The starting design is a nanobody whose three CDR loops and neighbouring framework lie against a mostly helical patch on its target, the Holliday junction resolvase of Desulfosporosinus. Every structure here is a computer model, and every outcome a prediction drawn from such models.

Target sequence: MLITISGRPIPAVRMTGRGKYVKPEAARYLAYKEQIGWLALSQTKEPIINPVSVNVKVFLHGKSSLMGNDGDVDNYLKSALDGCNKIVWLDDRQVNKATVEKIPCRHAKDERMEIEVLEVGE

Starting nanobody, numbered sequentially and not by an antibody scheme: EVQLVESGGGQVETGGSLRLSCQASGSTDDIDLYAWFRQRPGKEREFVATIITFDDSATYGSSVKGRFTISRDNAKSTVYLQMNSLKPEDTAVYYCYALLGYRKSWGQGTQVTVSS

Structure prediction before any mutation:
Amino acid sequence: MLITISGRPIPAVRMTGRGKYVKPEAARYLAYKEQIGWLALSQTKEPIINPVSVNVKVFLHGKSSLMGNDGDVDNYLKSALDGCNKIVWLDDRQVNKATVEKIPCRHAKDERMEIEVLEVGE
Amino acid sequence: EVQLVESGGGQVETGGSLRLSCQASGSTDDIDLYAWFRQRPGKEREFVATIITFDDSATYGSSVKGRFTISRDNAKSTVYLQMNSLKPEDTAVYYCYALLGYRKSWGQGTQVTVSS
């Protein structure tokens, strides 16, 4: 299964408190997580109950992006896992292997996240 | 708090086109994303397209990718869904959606009917 999310990838951020407002960085992450979830729902008829292997590619454009000026790889992985959780699989503990990679791209229009999910059947 | 009103639905023949509009009012400056959903007869509501207001990046459900285009006009607080190459299975009530932090807003829906 391959889930492709167009646009600049958004890394996970720490969520704080309940309230009337949400910080802009957190709001962007919440929107991105929702988008991942809807795309996952469109491709997933039922959650996988077996162990899974997850491969995440994060395509980033811009000179400062290549120097790690964006989020850390682990926070991009967390975005992908949070968006898929309880949709593609029932619980994150089913994820036995995960990879994440930042990949430079030549054009801003090519920025995206790719989430590949492989069931570890046997 | 945000109110959403859809328009542009109607009846069209297979292969035709329609453009849906969704007018947002209220606290529209803080909207983080807009989306279109649809509910086909006898089916649950399903995702169609979304646009993130931060960078206008758009993403589509697999059944509409390449045929539908989401866009927006920030000055008018309006989001659009251009629907091309329409098929009978695109017949549904189409709903506009907006996310503002944790708050979710839905429009009333507009009917699209694609005849054979």

The binder's L33, A35, F37, F47, T50 and Y97 gather around target W38. In CDR2, I52 and T59 lie against target Q35, and F54 against target R28. In CDR3, L99 meets target A31, Y102 covers target V22 and L30, and K104 forms a salt bridge with target E34. Each candidate is compared with the reference, the best design so far.

Problem: Does D55N strengthen predicted binding?

Solution: Yes, and it becomes the reference. This CDR2 position only grazes target G7 and R8, before and after, so direct contacts do not explain why losing the charge helps. The gain may lie in new hydrogen bonds from binder T50 to target Q35 and binder S57 to the backbone of target S6, though some packing on target W38 is lost.

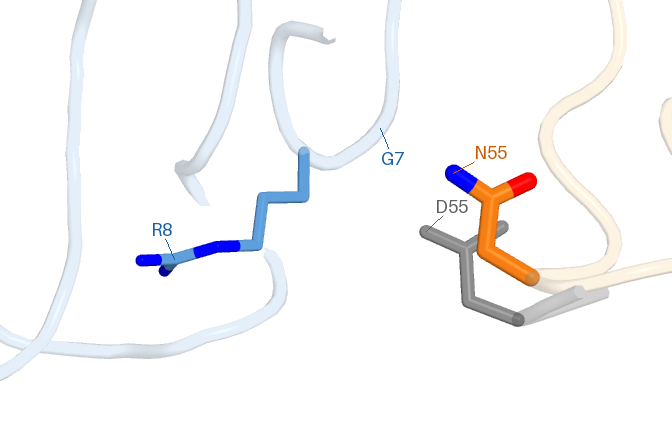
D55N near target G7 and R8, with the old side chain gray, the new one orange and target residues blue. Only one of the repeated predictions is pictured each time, with dashes for its possible hydrogen bonds; only those that persist from model to model count as bonds in the text.

Problem: How does modelled binding shift, if at all, with I52Y?

Solution: It shifts sharply downward. Isoleucine packs against target Y32 and Q35; tyrosine adds target A31 and hydrogen bonds to Q35 and the Y32 backbone. Yet the bonds just gained by binder T50 and S57 disappear, suggesting that the ring displaces its neighbours.

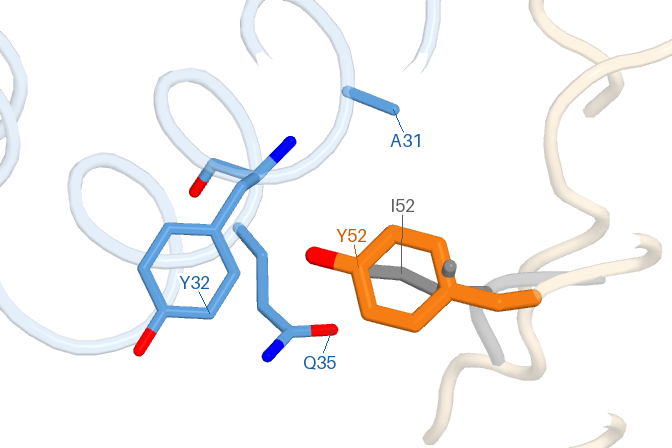
I52Y with target A31, Y32 and Q35.

Problem: Is N55K neutral for predicted binding?

Solution: No, it is very detrimental. Asparagine sits lightly beside target G7 and R8, whereas the lysine candidate has no reliable placement. A long, positive side chain may be unwelcome near that arginine.

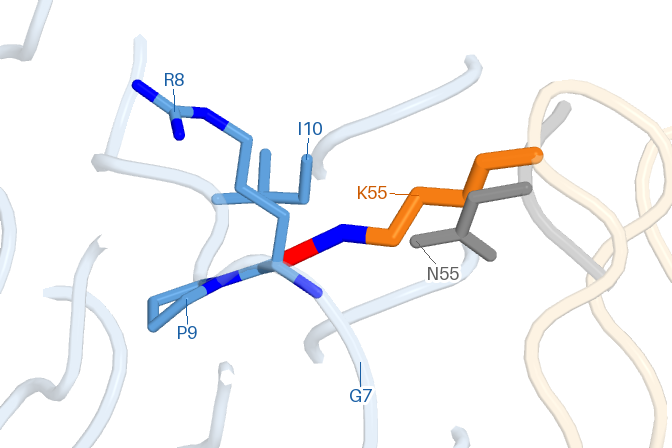
N55K with target G7, R8, P9 and I10.

Problem: How does T50G alter modelled recognition of the target?

Solution: Recognition worsens. This CDR2 threonine hydrogen-bonds to target Q35, which glycine hardly reaches. Binder I52 also loses its packing on target Y32, and binder S57 its backbone bond to Q35, so threonine probably helps organise the loop.

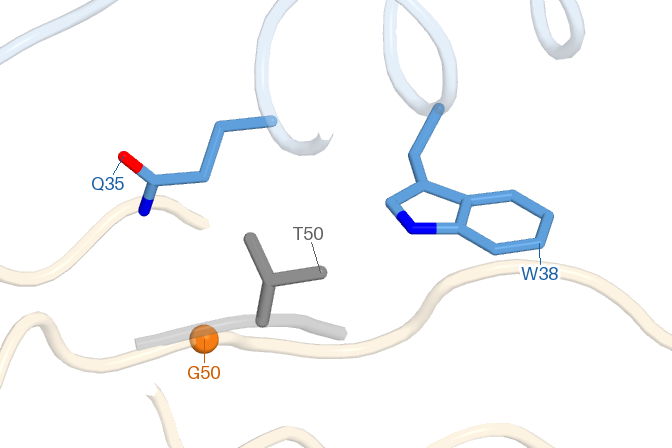
T50G with target Q35 and W38.

Problem: What does S57Y do to the predicted strength of the complex?

Solution: It weakens it greatly, leaving no dependable pose. This CDR2 serine links target Q35 and the backbone of target S6 through hydrogen bonds. Tyrosine presumably holds its hydroxyl too far out to do the same.

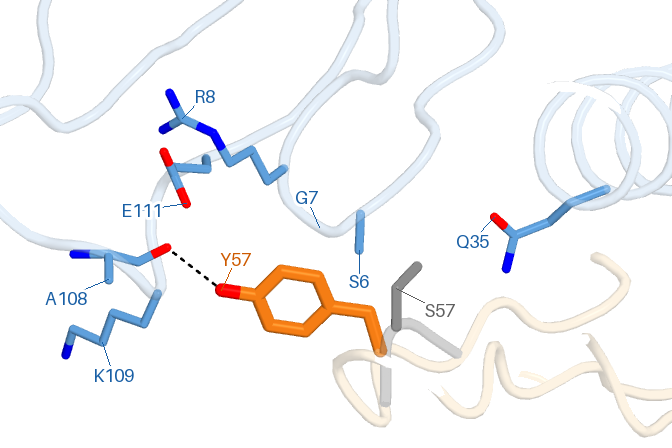
S57Y with target S6, G7, R8, Q35, A108, K109 and E111.

Problem: Does K104H strengthen computed binding?

Solution: No, binding gets much weaker, and the binder's position becomes uncertain. Histidine is shorter than lysine and mostly uncharged, so it probably cannot preserve the salt bridge from CDR3 to target E34.

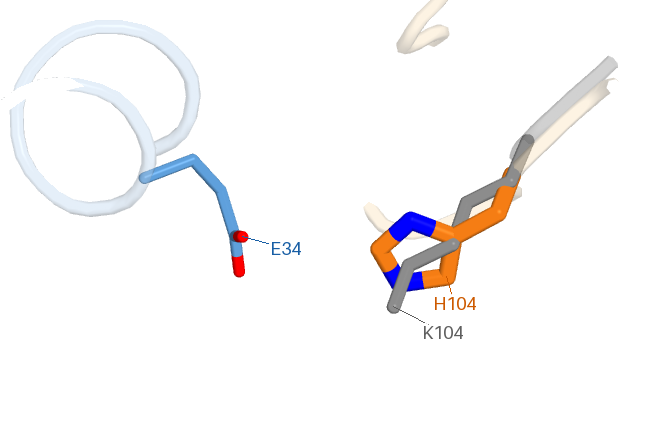
K104H with target E34.

Problem: Which way, if any, does T50H move predicted binding?

Solution: Steeply downward, with no convincing pose. The ring may be too large to take over threonine's hydrogen bond to target Q35. Since glycine also loses, a small polar side chain seems to fit best.

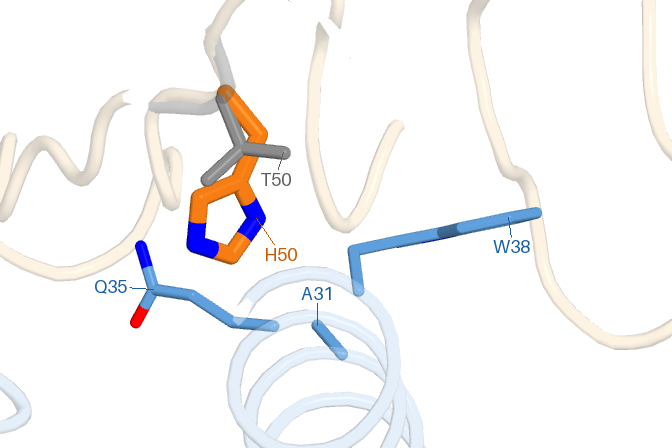
T50H laid onto the earlier design's pose, with target A31, Q35 and W38.

Problem: Is L99D a neutral change in the model?

Solution: No, it is highly detrimental, and no trustworthy complex emerges. This CDR3 leucine packs on target A31 and E34. Aspartate would remove that hydrophobic cover and put a negative charge beside the glutamate.

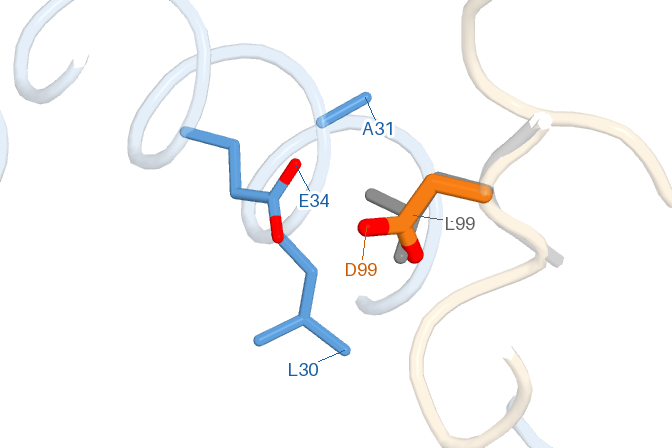
L99D laid onto the earlier design's pose, with target L30, A31 and E34.

Problem: How does I52D change predicted recognition?

Solution: Recognition worsens markedly, and the pose is unresolved. Replacing isoleucine against target Y32 and Q35 probably buries a charge where a nonpolar surface is needed.

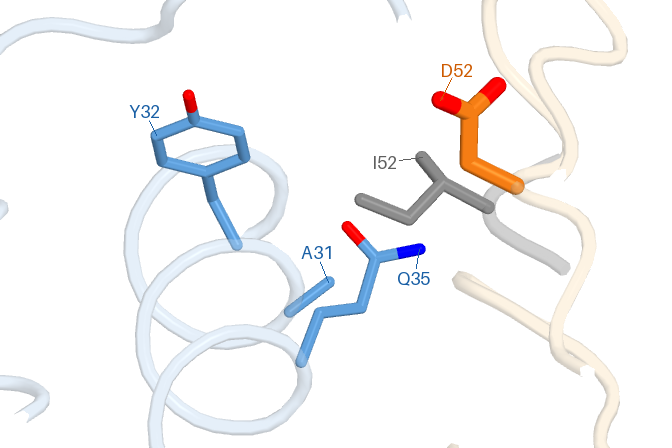
I52D with target A31, Y32 and Q35.

Problem: What does T59F do to the modelled complex?

Solution: It weakens it severely, and the binder cannot be placed with confidence. Threonine rests on target Q35, among the CDR2 contacts, where a phenyl ring may lack room.

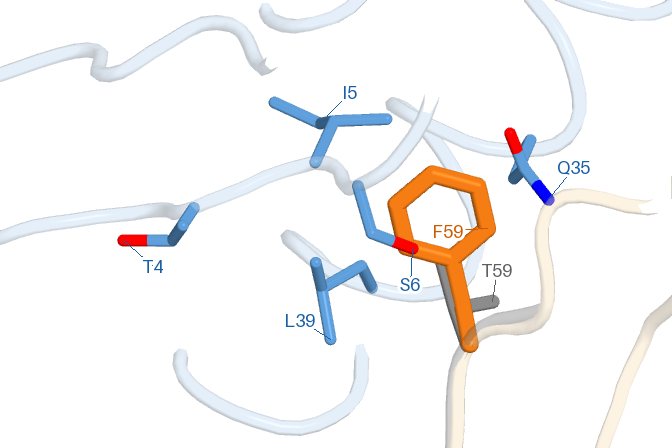
T59F laid onto the earlier design's pose, with target T4, I5, S6, Q35 and L39.

Problem: Does Y102S tighten predicted binding?

Solution: No, binding gets weaker. The CDR3 tyrosine spans target M15, V22 and L30, while serine makes no lasting contact, apparently too small to cover this hydrophobic patch. Binder T50 and the S57 backbone also lose hydrogen bonds to target Q35.

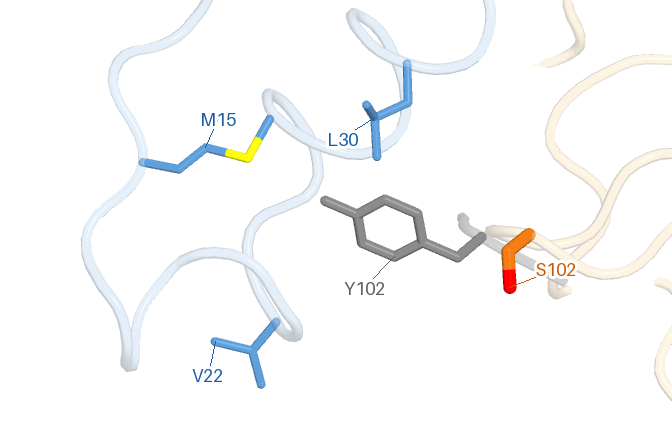
Y102S with target M15, V22 and L30.

Problem: Does computed binding shift with F54Y?

Solution: It hardly shifts, and the reference stays. Either CDR2 ring packs on target R28, which may be what matters most. Tyrosine gives up target I10, and binder L33 slips off target Q35, at little apparent cost.

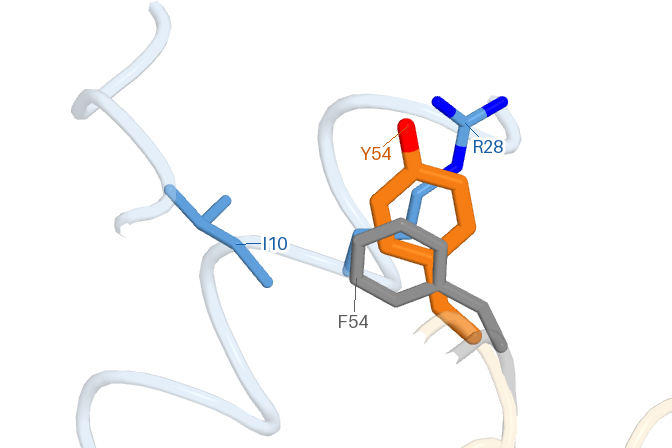
F54Y with target I10 and R28.

Problem: Is T59K neutral as far as predicted binding goes?

Solution: No, it is strongly detrimental and yields no credible pose. Lysine and phenylalanine differ in chemistry but both exceed threonine in size, suggesting limited space beside target Q35.

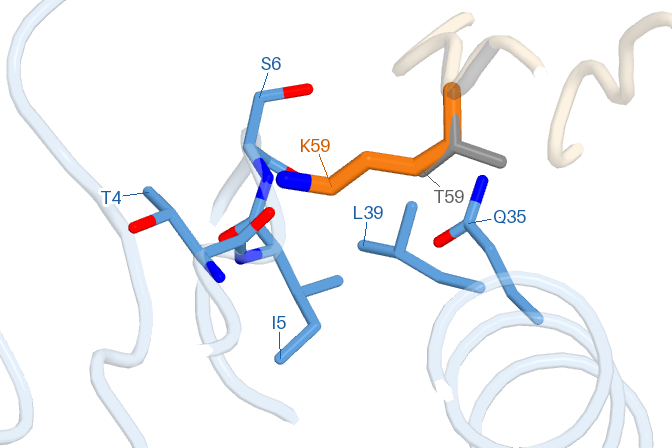
T59K laid onto the earlier design's pose, with target T4, I5, S6, Q35 and L39.

Problem: How does A58F affect recognition in the model?

Solution: Recognition is essentially unchanged, so the mutation is not kept. Alanine only brushes target S6 and Q35; with phenylalanine, this part of the CDR2 backbone hydrogen-bonds to S6. Binder N55 also bonds to the target R8 backbone, and binder I52 reaches target A31. These gains may be offset as binder K104 loses its salt bridge and binder Y102 leaves target M15.

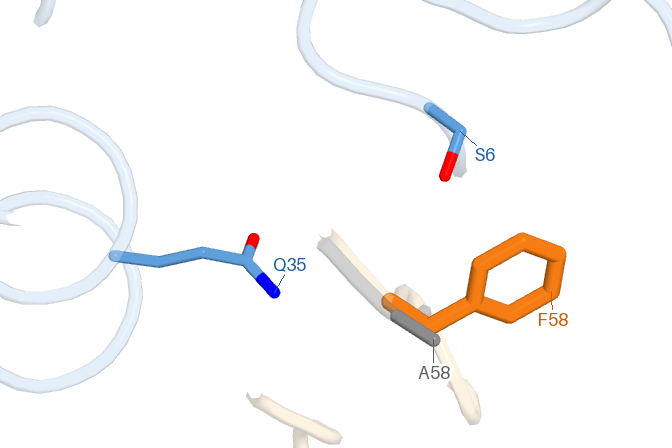
A58F with target S6 and Q35.

Problem: What does I52L do to the computed strength of the complex?

Solution: It strengthens it, and this candidate becomes the reference. Leucine keeps the packing on target Y32 and Q35 and adds target A31. Binder D32 in CDR1 now meets target R28, and binder S57 gains a hydrogen bond to target S6. Leucine's different branching seems to improve the fit without tyrosine's bulk or aspartate's charge.

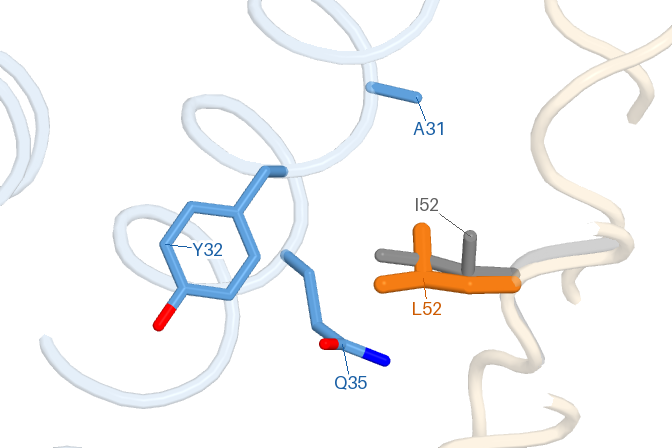
I52L with target A31, Y32 and Q35.

Problem: Does T59F strengthen predicted binding with I52L in place?

Solution: No, binding again gets far weaker, with no settled pose. Threonine now lies against both target Q35 and L39, and the ring still appears too big.

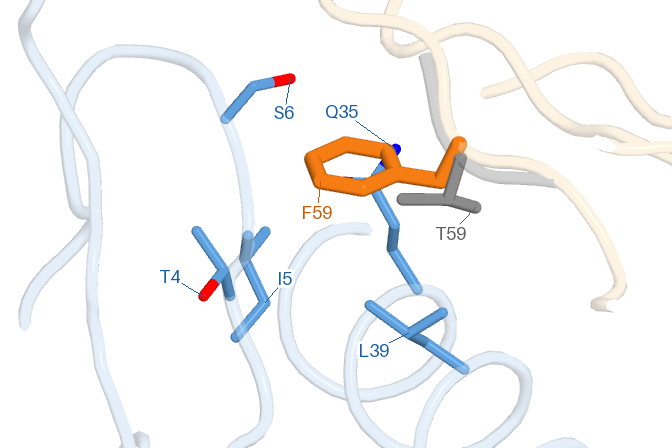
T59F laid onto the earlier design's pose, with target T4, I5, S6, Q35 and L39.

Problem: How does modelled binding respond to G101D?

Solution: It drops sharply. This CDR3 glycine skims target V22, A27 and L30, while aspartate only skims target K20. Binder T50 and T59 gain contacts with target Q35, but binder D32, L33 and F47 lose theirs with target R28, Q35 and S42, respectively. A charged side chain by the hydrophobic patch, or the loss of glycine's flexibility, may shift the whole binder.

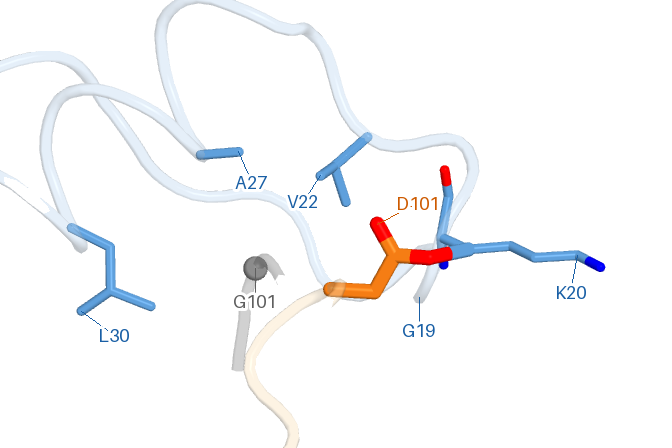
G101D with target G19, K20, V22, A27 and L30.

The best design overall is I52L+D55N, with a confidently modelled interface and far better predicted binding than the start.

Final sequence: EVQLVESGGGQVETGGSLRLSCQASGSTDDIDLYAWFRQRPGKEREFVATILTFNDSATYGSSVKGRFTISRDNAKSTVYLQMNSLKPEDTAVYYCYALLGYRKSWGQGTQVTVSS

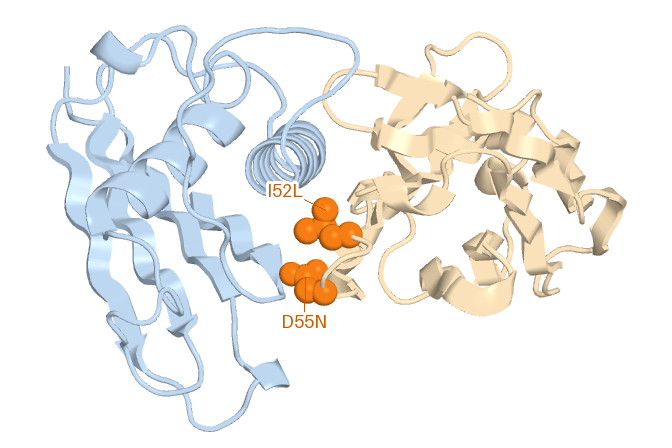
The whole final complex, with the target pale blue, the binder pale orange and side chains that differ from the start as orange spheres.

The predictions favor a close fit around target Q35: small polar residues at binder T50, S57 and T59, and leucine at binder 52 to cover target A31 and Y32 as well. They favor neutral asparagine at binder 55 and accept either phenylalanine or tyrosine at binder 54, against target R28. Framework F37 and F47 of the binder cover target W38, though no candidate tests them.

In CDR3, they favor hydrophobic L99 against target A31 and E34, glycine at 101, and aromatic Y102 over target M15, V22 and L30. Lysine is preferred to histidine at binder 104, although the final model shows target E34 hydrogen-bonded to binder Y97 and no longer shows the salt bridge. The changes to avoid, by these predictions, are bulky side chains at binder 50, 52, 57 and 59, new charges at 52, 55, 99 and 101, and trimming away the side chains at 50 and 102.